Editing a minibinder against an MmcQ/YjbR family DNA-binding protein

A loop tyrosine stood out at the binding site on the target, an MmcQ/YjbR family DNA-binding protein from Burkholderiales. The starting design, a 91-residue minibinder, both packed against this residue and hydrogen-bonded to its backbone. The site also offered other aromatic rings, an arginine and several lysines. All structures and binding effects described here came from computation, and none was measured.

Target sequence: MSFKALADYAMQLPGATQDVKWGADWVASVGGKMFFVGGPHPGAWTHCSFKVEQHRFLELTGLPGFAPAPYAARYHWVAVSDPKALPLAELKALVKRSHALVAAKLTKKARAGLSIDA

Starting binder sequence: SNRFILFLLKLPGEPEIEGIEAEVDENDNVVKVVQVEKDDGTPQPLSPAIKAFFRSKGVKVSKDGKVDNVSLAELKAILKDAGAKVVDEED

Predicted starting complex, target first:
Amino acid sequence: MSFKALADYAMQLPGATQDVKWGADWVASVGGKMFFVGGPHPGAWTHCSFKVEQHRFLELTGLPGFAPAPYAARYHWVAVSDPKALPLAELKALVKRSHALVAAKLTKKARAGLSIDA
Amino acid sequence: SNRFILFLLKLPGEPEIEGIEAEVDENDNVVKVVQVEKDDGTPQPLSPAIKAFFRSKGVKVSKDGKVDNVSLAELKAILKDAGAKVVDEED
């Protein structure tokens, strides 16, 4: 079991683009803003991080296999170290929500250029 | 009100990724730049390496992180040319 399944799902979301940063971090972005990080890539895919709603941050970081994300905890990013911390469908829903939260902060021009509103 | 932008930057020759947080006013002027701690995002002074990087790009940062005469667009261009990625923004 690896977090690669979540990365594959992230790339199905509207306007998603991918990049590899800092040697081994695989990144999915929308409108130039990150919504999912995972890795190592290439490698075992042992971790990922994404944004959650502010009101769910304490709940989620209290779960086994979840923690505040490095650097970005104050922006309500969580890190997941156990790919079975939640059912895969629920992890996918959280990734989809991260994409929506990040996309909502894009300018109207950026959103229109990516056809996210459809 | 001011908003905050988090960048992740890895300088050549440095082993660690650094978190850089910029505070930007309503006119898109950068007013402050700090590093943030990996574990909890706590603001801290820029490291000597990051200060030197900014100085090499014409950006003077005071001891407490204050910056003059740099727009957000200019800061983004500087950081993106160095390979940084915008992580998130909050207002």

Each step made one edit to the parent sequence, meaning the best design up to that point.

Step 1 was K38→A, in a binder loop, and predicted affinity fell sharply. The lysine had rested against target P70 and Y71, the loop tyrosine, and its backbone had hydrogen-bonded to that of Y71. The variant could not be placed reliably on the target. Alanine can make the same backbone bond, so the loss probably came from removing the long side chain that lay against the rings. K38 stayed.

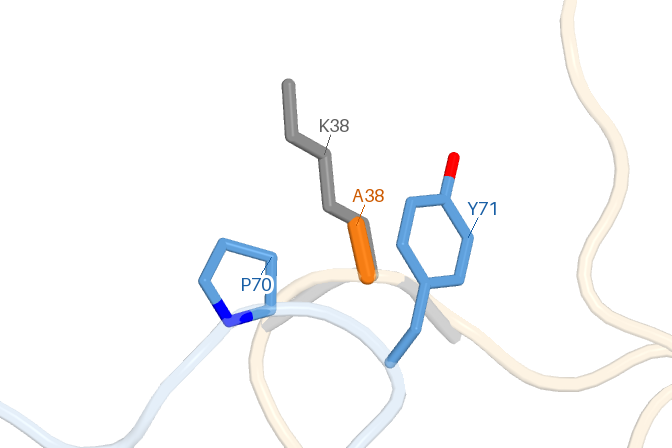
Binder edit K38→A beside target P70 and Y71, with the old side chain in gray, the new one in orange and target residues in blue. Each close-up shows one of several predicted models, with close polar atoms joined by dashes; the text counts only contacts that most of the models share.

Step 2, D88→N in the binder's fifth strand, brought a large fall in predicted affinity. The aspartate had formed a salt bridge with target K51, hydrogen-bonded to W77 and packed against K51 and Y75. With asparagine, no dependable complex emerged. The amide has nearly the same shape but no charge, which suggested that charge mattered beside this lysine. The edit was dropped.

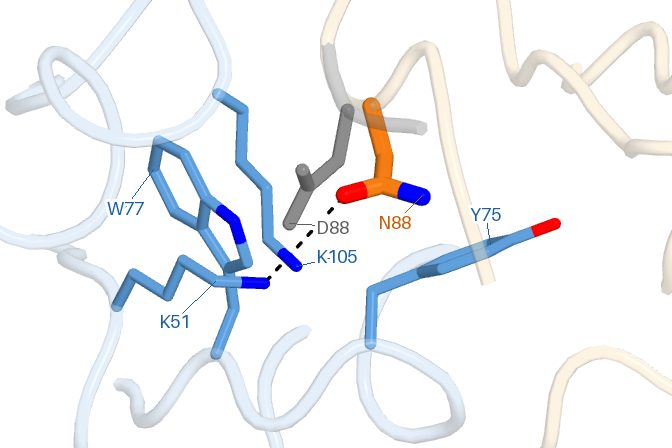
Binder edit D88→N with target K51, Y75, W77 and K105.

In step 3, L6→H changed the binder's first strand, and predicted affinity fell steeply. Leucine had sat against target Y71, A72 and Y75, whereas the variant's binding position was uncertain. A polar, rigid imidazole was probably a poor substitute against a methyl group and tyrosine rings. The parent sequence kept L6.

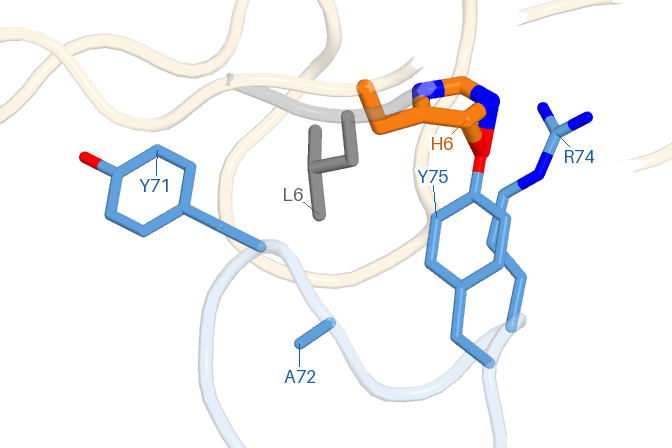
Binder edit L6→H with target Y71, A72, R74 and Y75.

Step 4 put P43→W into the binder's fourth strand, leaving predicted affinity about the same. Proline had only grazed target R74. Tryptophan packed against it, and binder E21 gained packing against target Y75. These added contacts brought no evident benefit, and the edit was not kept.

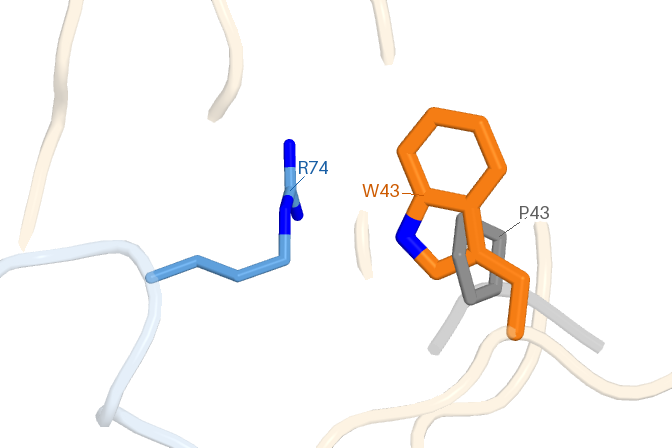
Binder edit P43→W beside target R74.

With G41→E in step 5, also in the fourth strand, predicted affinity fell. Glycine had made only glancing contact with target Y71 and R74, and the glutamate variant had no convincing placement. An acid near an arginine might look attractive, but a side chain here may have crowded the target loop or strained a backbone shape suited to glycine. G41 remained.

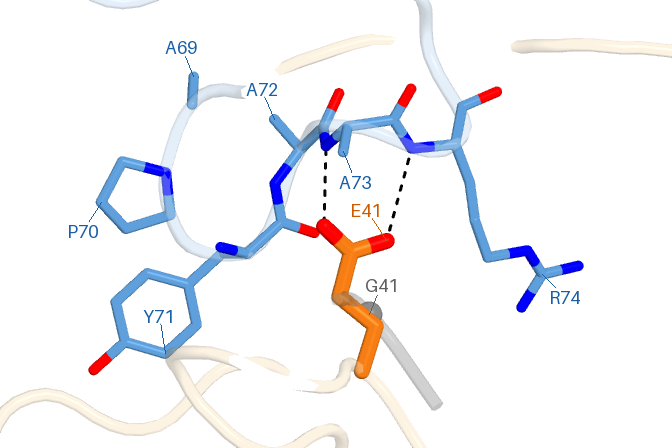
Binder edit G41→E beside the target loop from A69 to R74.

Step 6 was I17→M, in a binder loop, and predicted affinity rose. Both residues packed against target W22 and Y71 and made a backbone hydrogen bond to Y71, so the contacts did not explain the gain. Possibly the flexible, unbranched methionine fitted the rings better, as sulfur often sits well against aromatics. M17 entered the parent sequence.

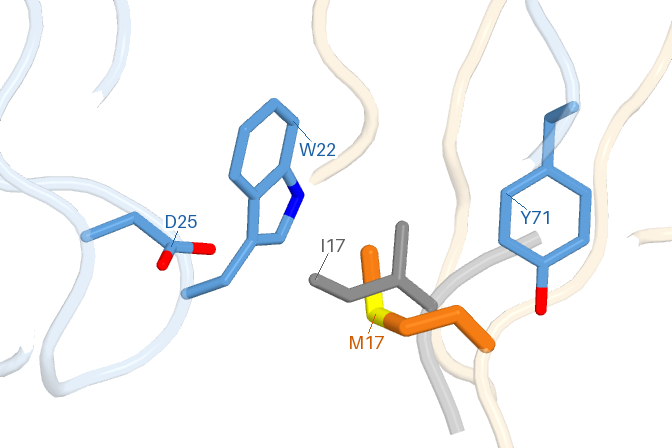
Binder edit I17→M with target W22, D25 and Y71.

Step 7 made E21→F in the binder's second strand. Predicted affinity fell far below that of the new parent sequence. Glutamate had formed a salt bridge with target R74 and a hydrogen bond with Y75, and the variant could not be positioned with confidence. Phenylalanine can make neither bond, which probably accounted for the fall. The edit was discarded.

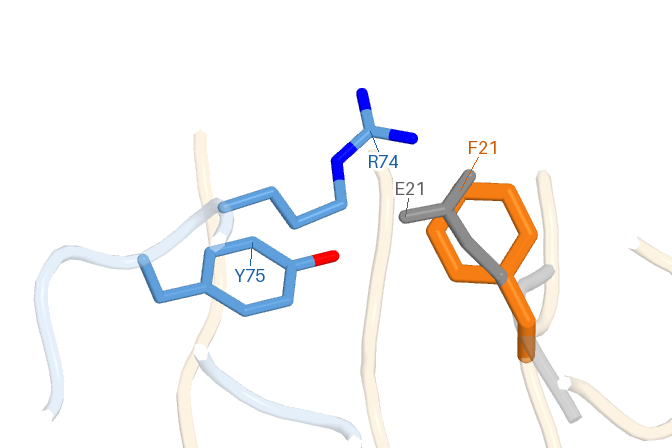
Binder edit E21→F with target R74 and Y75.

Step 8, G41→M, returned to the fourth strand, and predicted affinity fell sharply. In the current parent sequence, the glycine backbone hydrogen-bonded to target R74. Methionine left the complex poorly defined. Since a neutral side chain had now fared badly too, glutamate's charge was unlikely to be the whole problem in step 5. Glycine was retained.

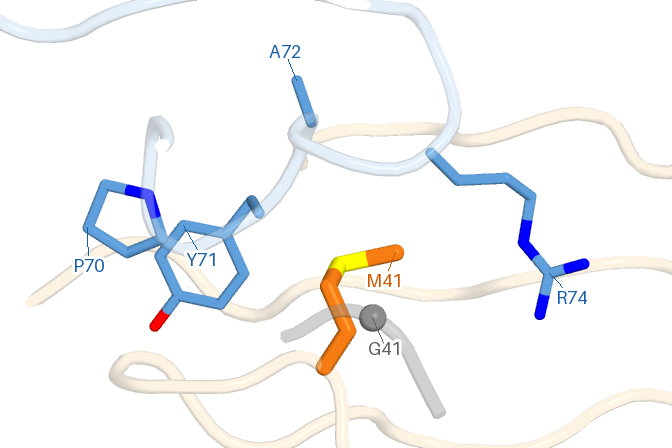
Binder edit G41→M with target P70, Y71, A72 and R74.

In step 9, E90→K in the binder's fifth strand produced a large fall in predicted affinity. E90 had formed salt bridges with target K51 and K105 in the starting design, though by now it only packed against Y75. The lysine variant yielded no trustworthy arrangement. Repulsion from the target's nearby basic residues was a plausible cause, and the edit was set aside.

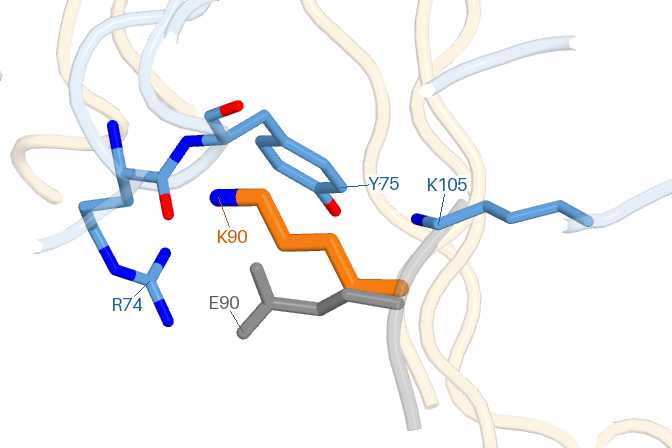
Binder edit E90→K, with the variant laid onto the earlier design's pose, beside target R74, Y75 and K105.

Step 10 placed D88→P in the same strand, and predicted affinity fell. Aspartate now had salt bridges to target K51 and K105, along with its earlier packing and its hydrogen bond to W77. Proline instead packed against target M34, W77 and V102. Elsewhere, binder K10 gained contact with target W22 and binder V87 with target Y75, but binder P43 lost its packing against target R74. Target K33 also lost its salt bridge to binder E89 and ended up near the like charge of binder K76. The new packing apparently could not repay the lost charge pairing, in keeping with step 2. D88 stayed.

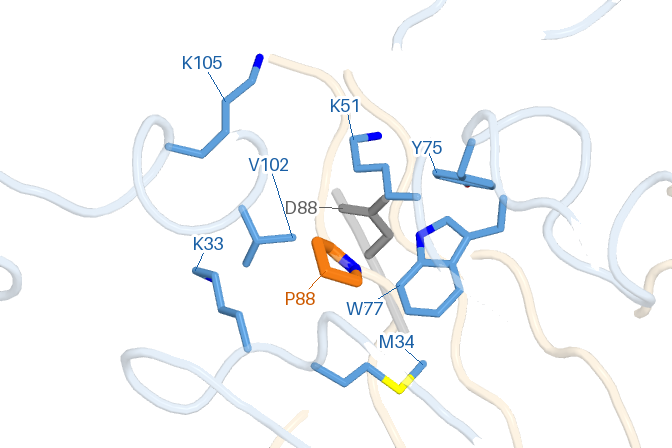
Binder edit D88→P with target K33, M34, K51, Y75, W77, V102 and K105.

After K85→M in step 11, again in the fifth strand, predicted affinity held about level. The binder's lysine had packed against target K21 and W22, bringing its charge close to that of K21. Methionine removed this pairing of like charges, kept the packing and also reached target V27 and M34. The contacts looked more favorable and did not explain the flat result. The parent sequence was unchanged.

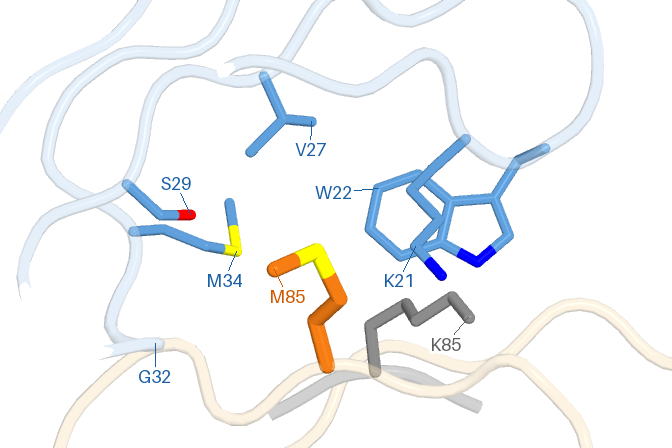
Binder edit K85→M with target K21, W22, V27, S29, G32 and M34.

Step 12 was G41→Q in the fourth strand, and predicted affinity fell. Glutamine lay against target R74, but the backbone hydrogen bond to that arginine disappeared, as did the packing of binder P43 against it. Acidic, nonpolar and neutral polar replacements had all lost ground, suggesting a need for glycine's small size or backbone freedom. The edit was not carried forward.

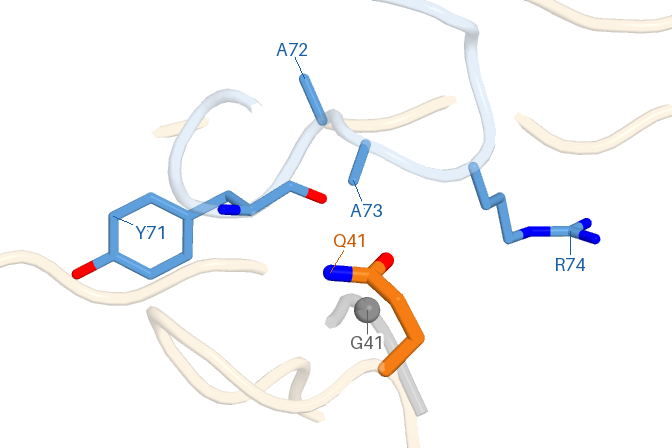
Binder edit G41→Q with target Y71, A72, A73 and R74.

Step 13 introduced E21→Y in the second strand, with a steep fall in predicted affinity. Where glutamate had held a salt bridge to target R74 and a hydrogen bond to Y75, the variant had no reliable binding geometry. Tyrosine can hydrogen-bond, but like phenylalanine it is bulky and uncharged, and either property could have been responsible. E21 was kept.

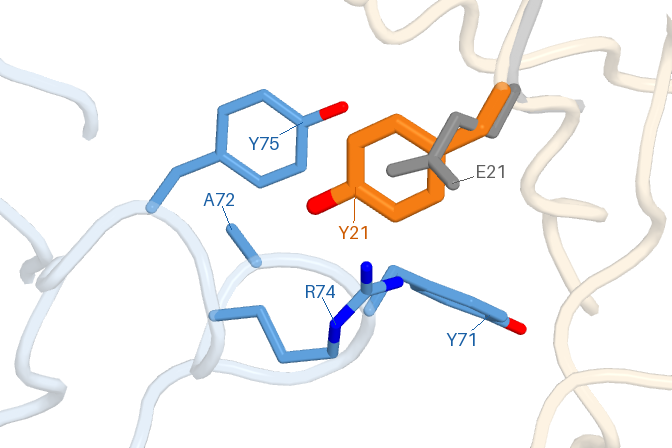
Binder edit E21→Y, with the variant overlaid on the earlier design's pose, beside target Y71, A72, R74 and Y75.

With E90→Q in step 14, in the fifth strand, predicted affinity rose. Glutamine preserved glutamate's packing against target Y75 and added a hydrogen bond to the backbone of target R74. An amide can donate a hydrogen bond to a backbone carbonyl, which a carboxylate cannot. It may have helped by offering a donor without the positive charge that lysine brought in step 9. Q90 joined M17 in the parent sequence.

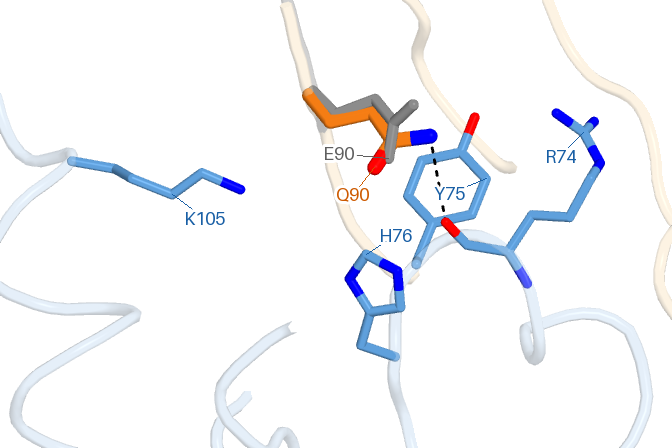
Binder edit E90→Q with target R74, Y75, H76 and K105.

Step 15 made L6→M in the first strand, and predicted affinity fell. Leucine had been touching target A72 and Y75, while methionine touched Y71 and Y75 and gave up A72. Together with the histidine result, this suggested that the patch preferred leucine's branched shape as well as its nonpolar character. L6 remained.

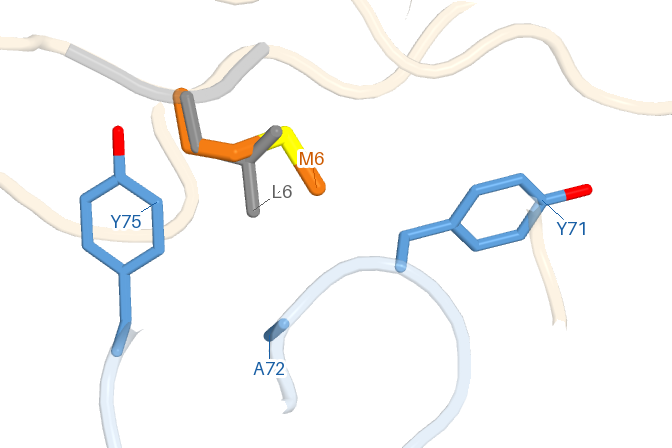
Binder edit L6→M with target Y71, A72 and Y75.

Step 16, G83→D in a binder loop, brought a rise in predicted affinity. Glycine had scarcely reached target W22. Aspartate formed a salt bridge with target K21 and packed against W22, with hydrogen bonds from its own backbone to W22 and from its side chain to the W22 backbone. Binder L8 also gained a backbone hydrogen bond to W22, and binder K85 and V87 gained packing against target M34. The acid probably anchored this side of the interface and helped other residues settle. D83 was added to the parent sequence.

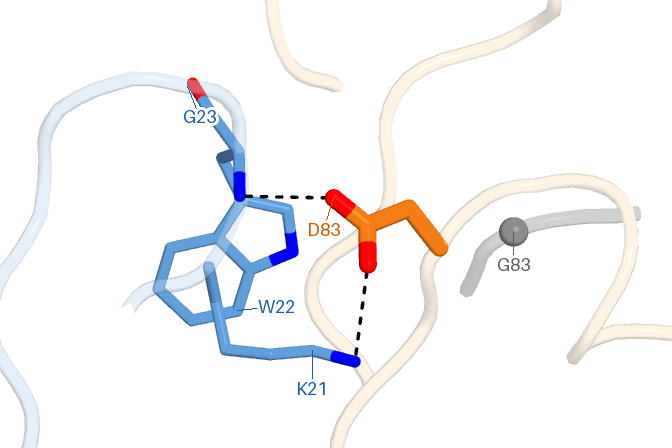
Binder edit G83→D with target K21, W22 and G23.

In step 17, L8→M in the first strand left predicted affinity essentially unchanged. Like leucine, methionine lay against target W22 and Y71 and made the backbone hydrogen bond to W22. The position seemed to accept either nonpolar side chain, and leucine was retained.

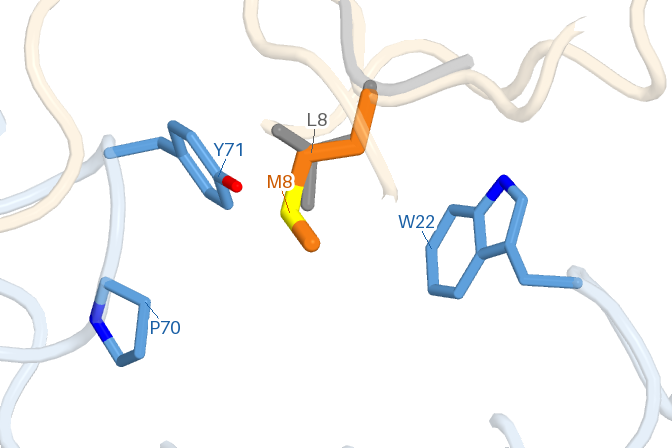
Binder edit L8→M with target W22, P70 and Y71.

The best design overall was the parent sequence from step 16, carrying I17→M, E90→Q and G83→D. Its predicted affinity was far above that of the start, and its interface was modelled with confidence.

Final binder sequence: SNRFILFLLKLPGEPEMEGIEAEVDENDNVVKVVQVEKDDGTPQPLSPAIKAFFRSKGVKVSKDGKVDNVSLAELKAILKDADAKVVDEQD

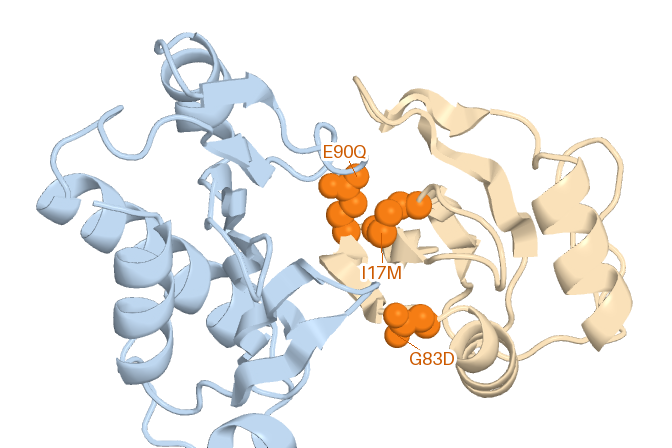
The whole final complex, with the target in pale blue, the binder in pale orange and the side chains that differ from the start as orange spheres.

Overall, the predictions favored a binder that covered the target's aromatic loop residues with aliphatic side chains. Leucine suited binder position 6, against target A72 and Y75. Leucine or methionine served at position 8, against target W22 and Y71, and methionine outdid isoleucine at position 17, beside W22. Binder K38 appeared to need its long side chain against target P70 and Y71. Binder V36 and V87 supplied further packing but were never edited.

Around that packing, the predictions favored acids facing the target's basic residues: binder E21 with target R74, binder D83 with target K21, and binder D88 with target K51 and K105. Binder position 90 did best with neutral glutamine against target Y75, although its hydrogen bond to R74 was absent from the final model. The predictions disfavored aromatics at binder position 21, loss of the acid at 88, lysine at 90, alanine at 38, histidine or methionine at 6, and long side chains in place of G41. Extra nonpolar contact at binder positions 43 and 85 brought no clear predicted gain.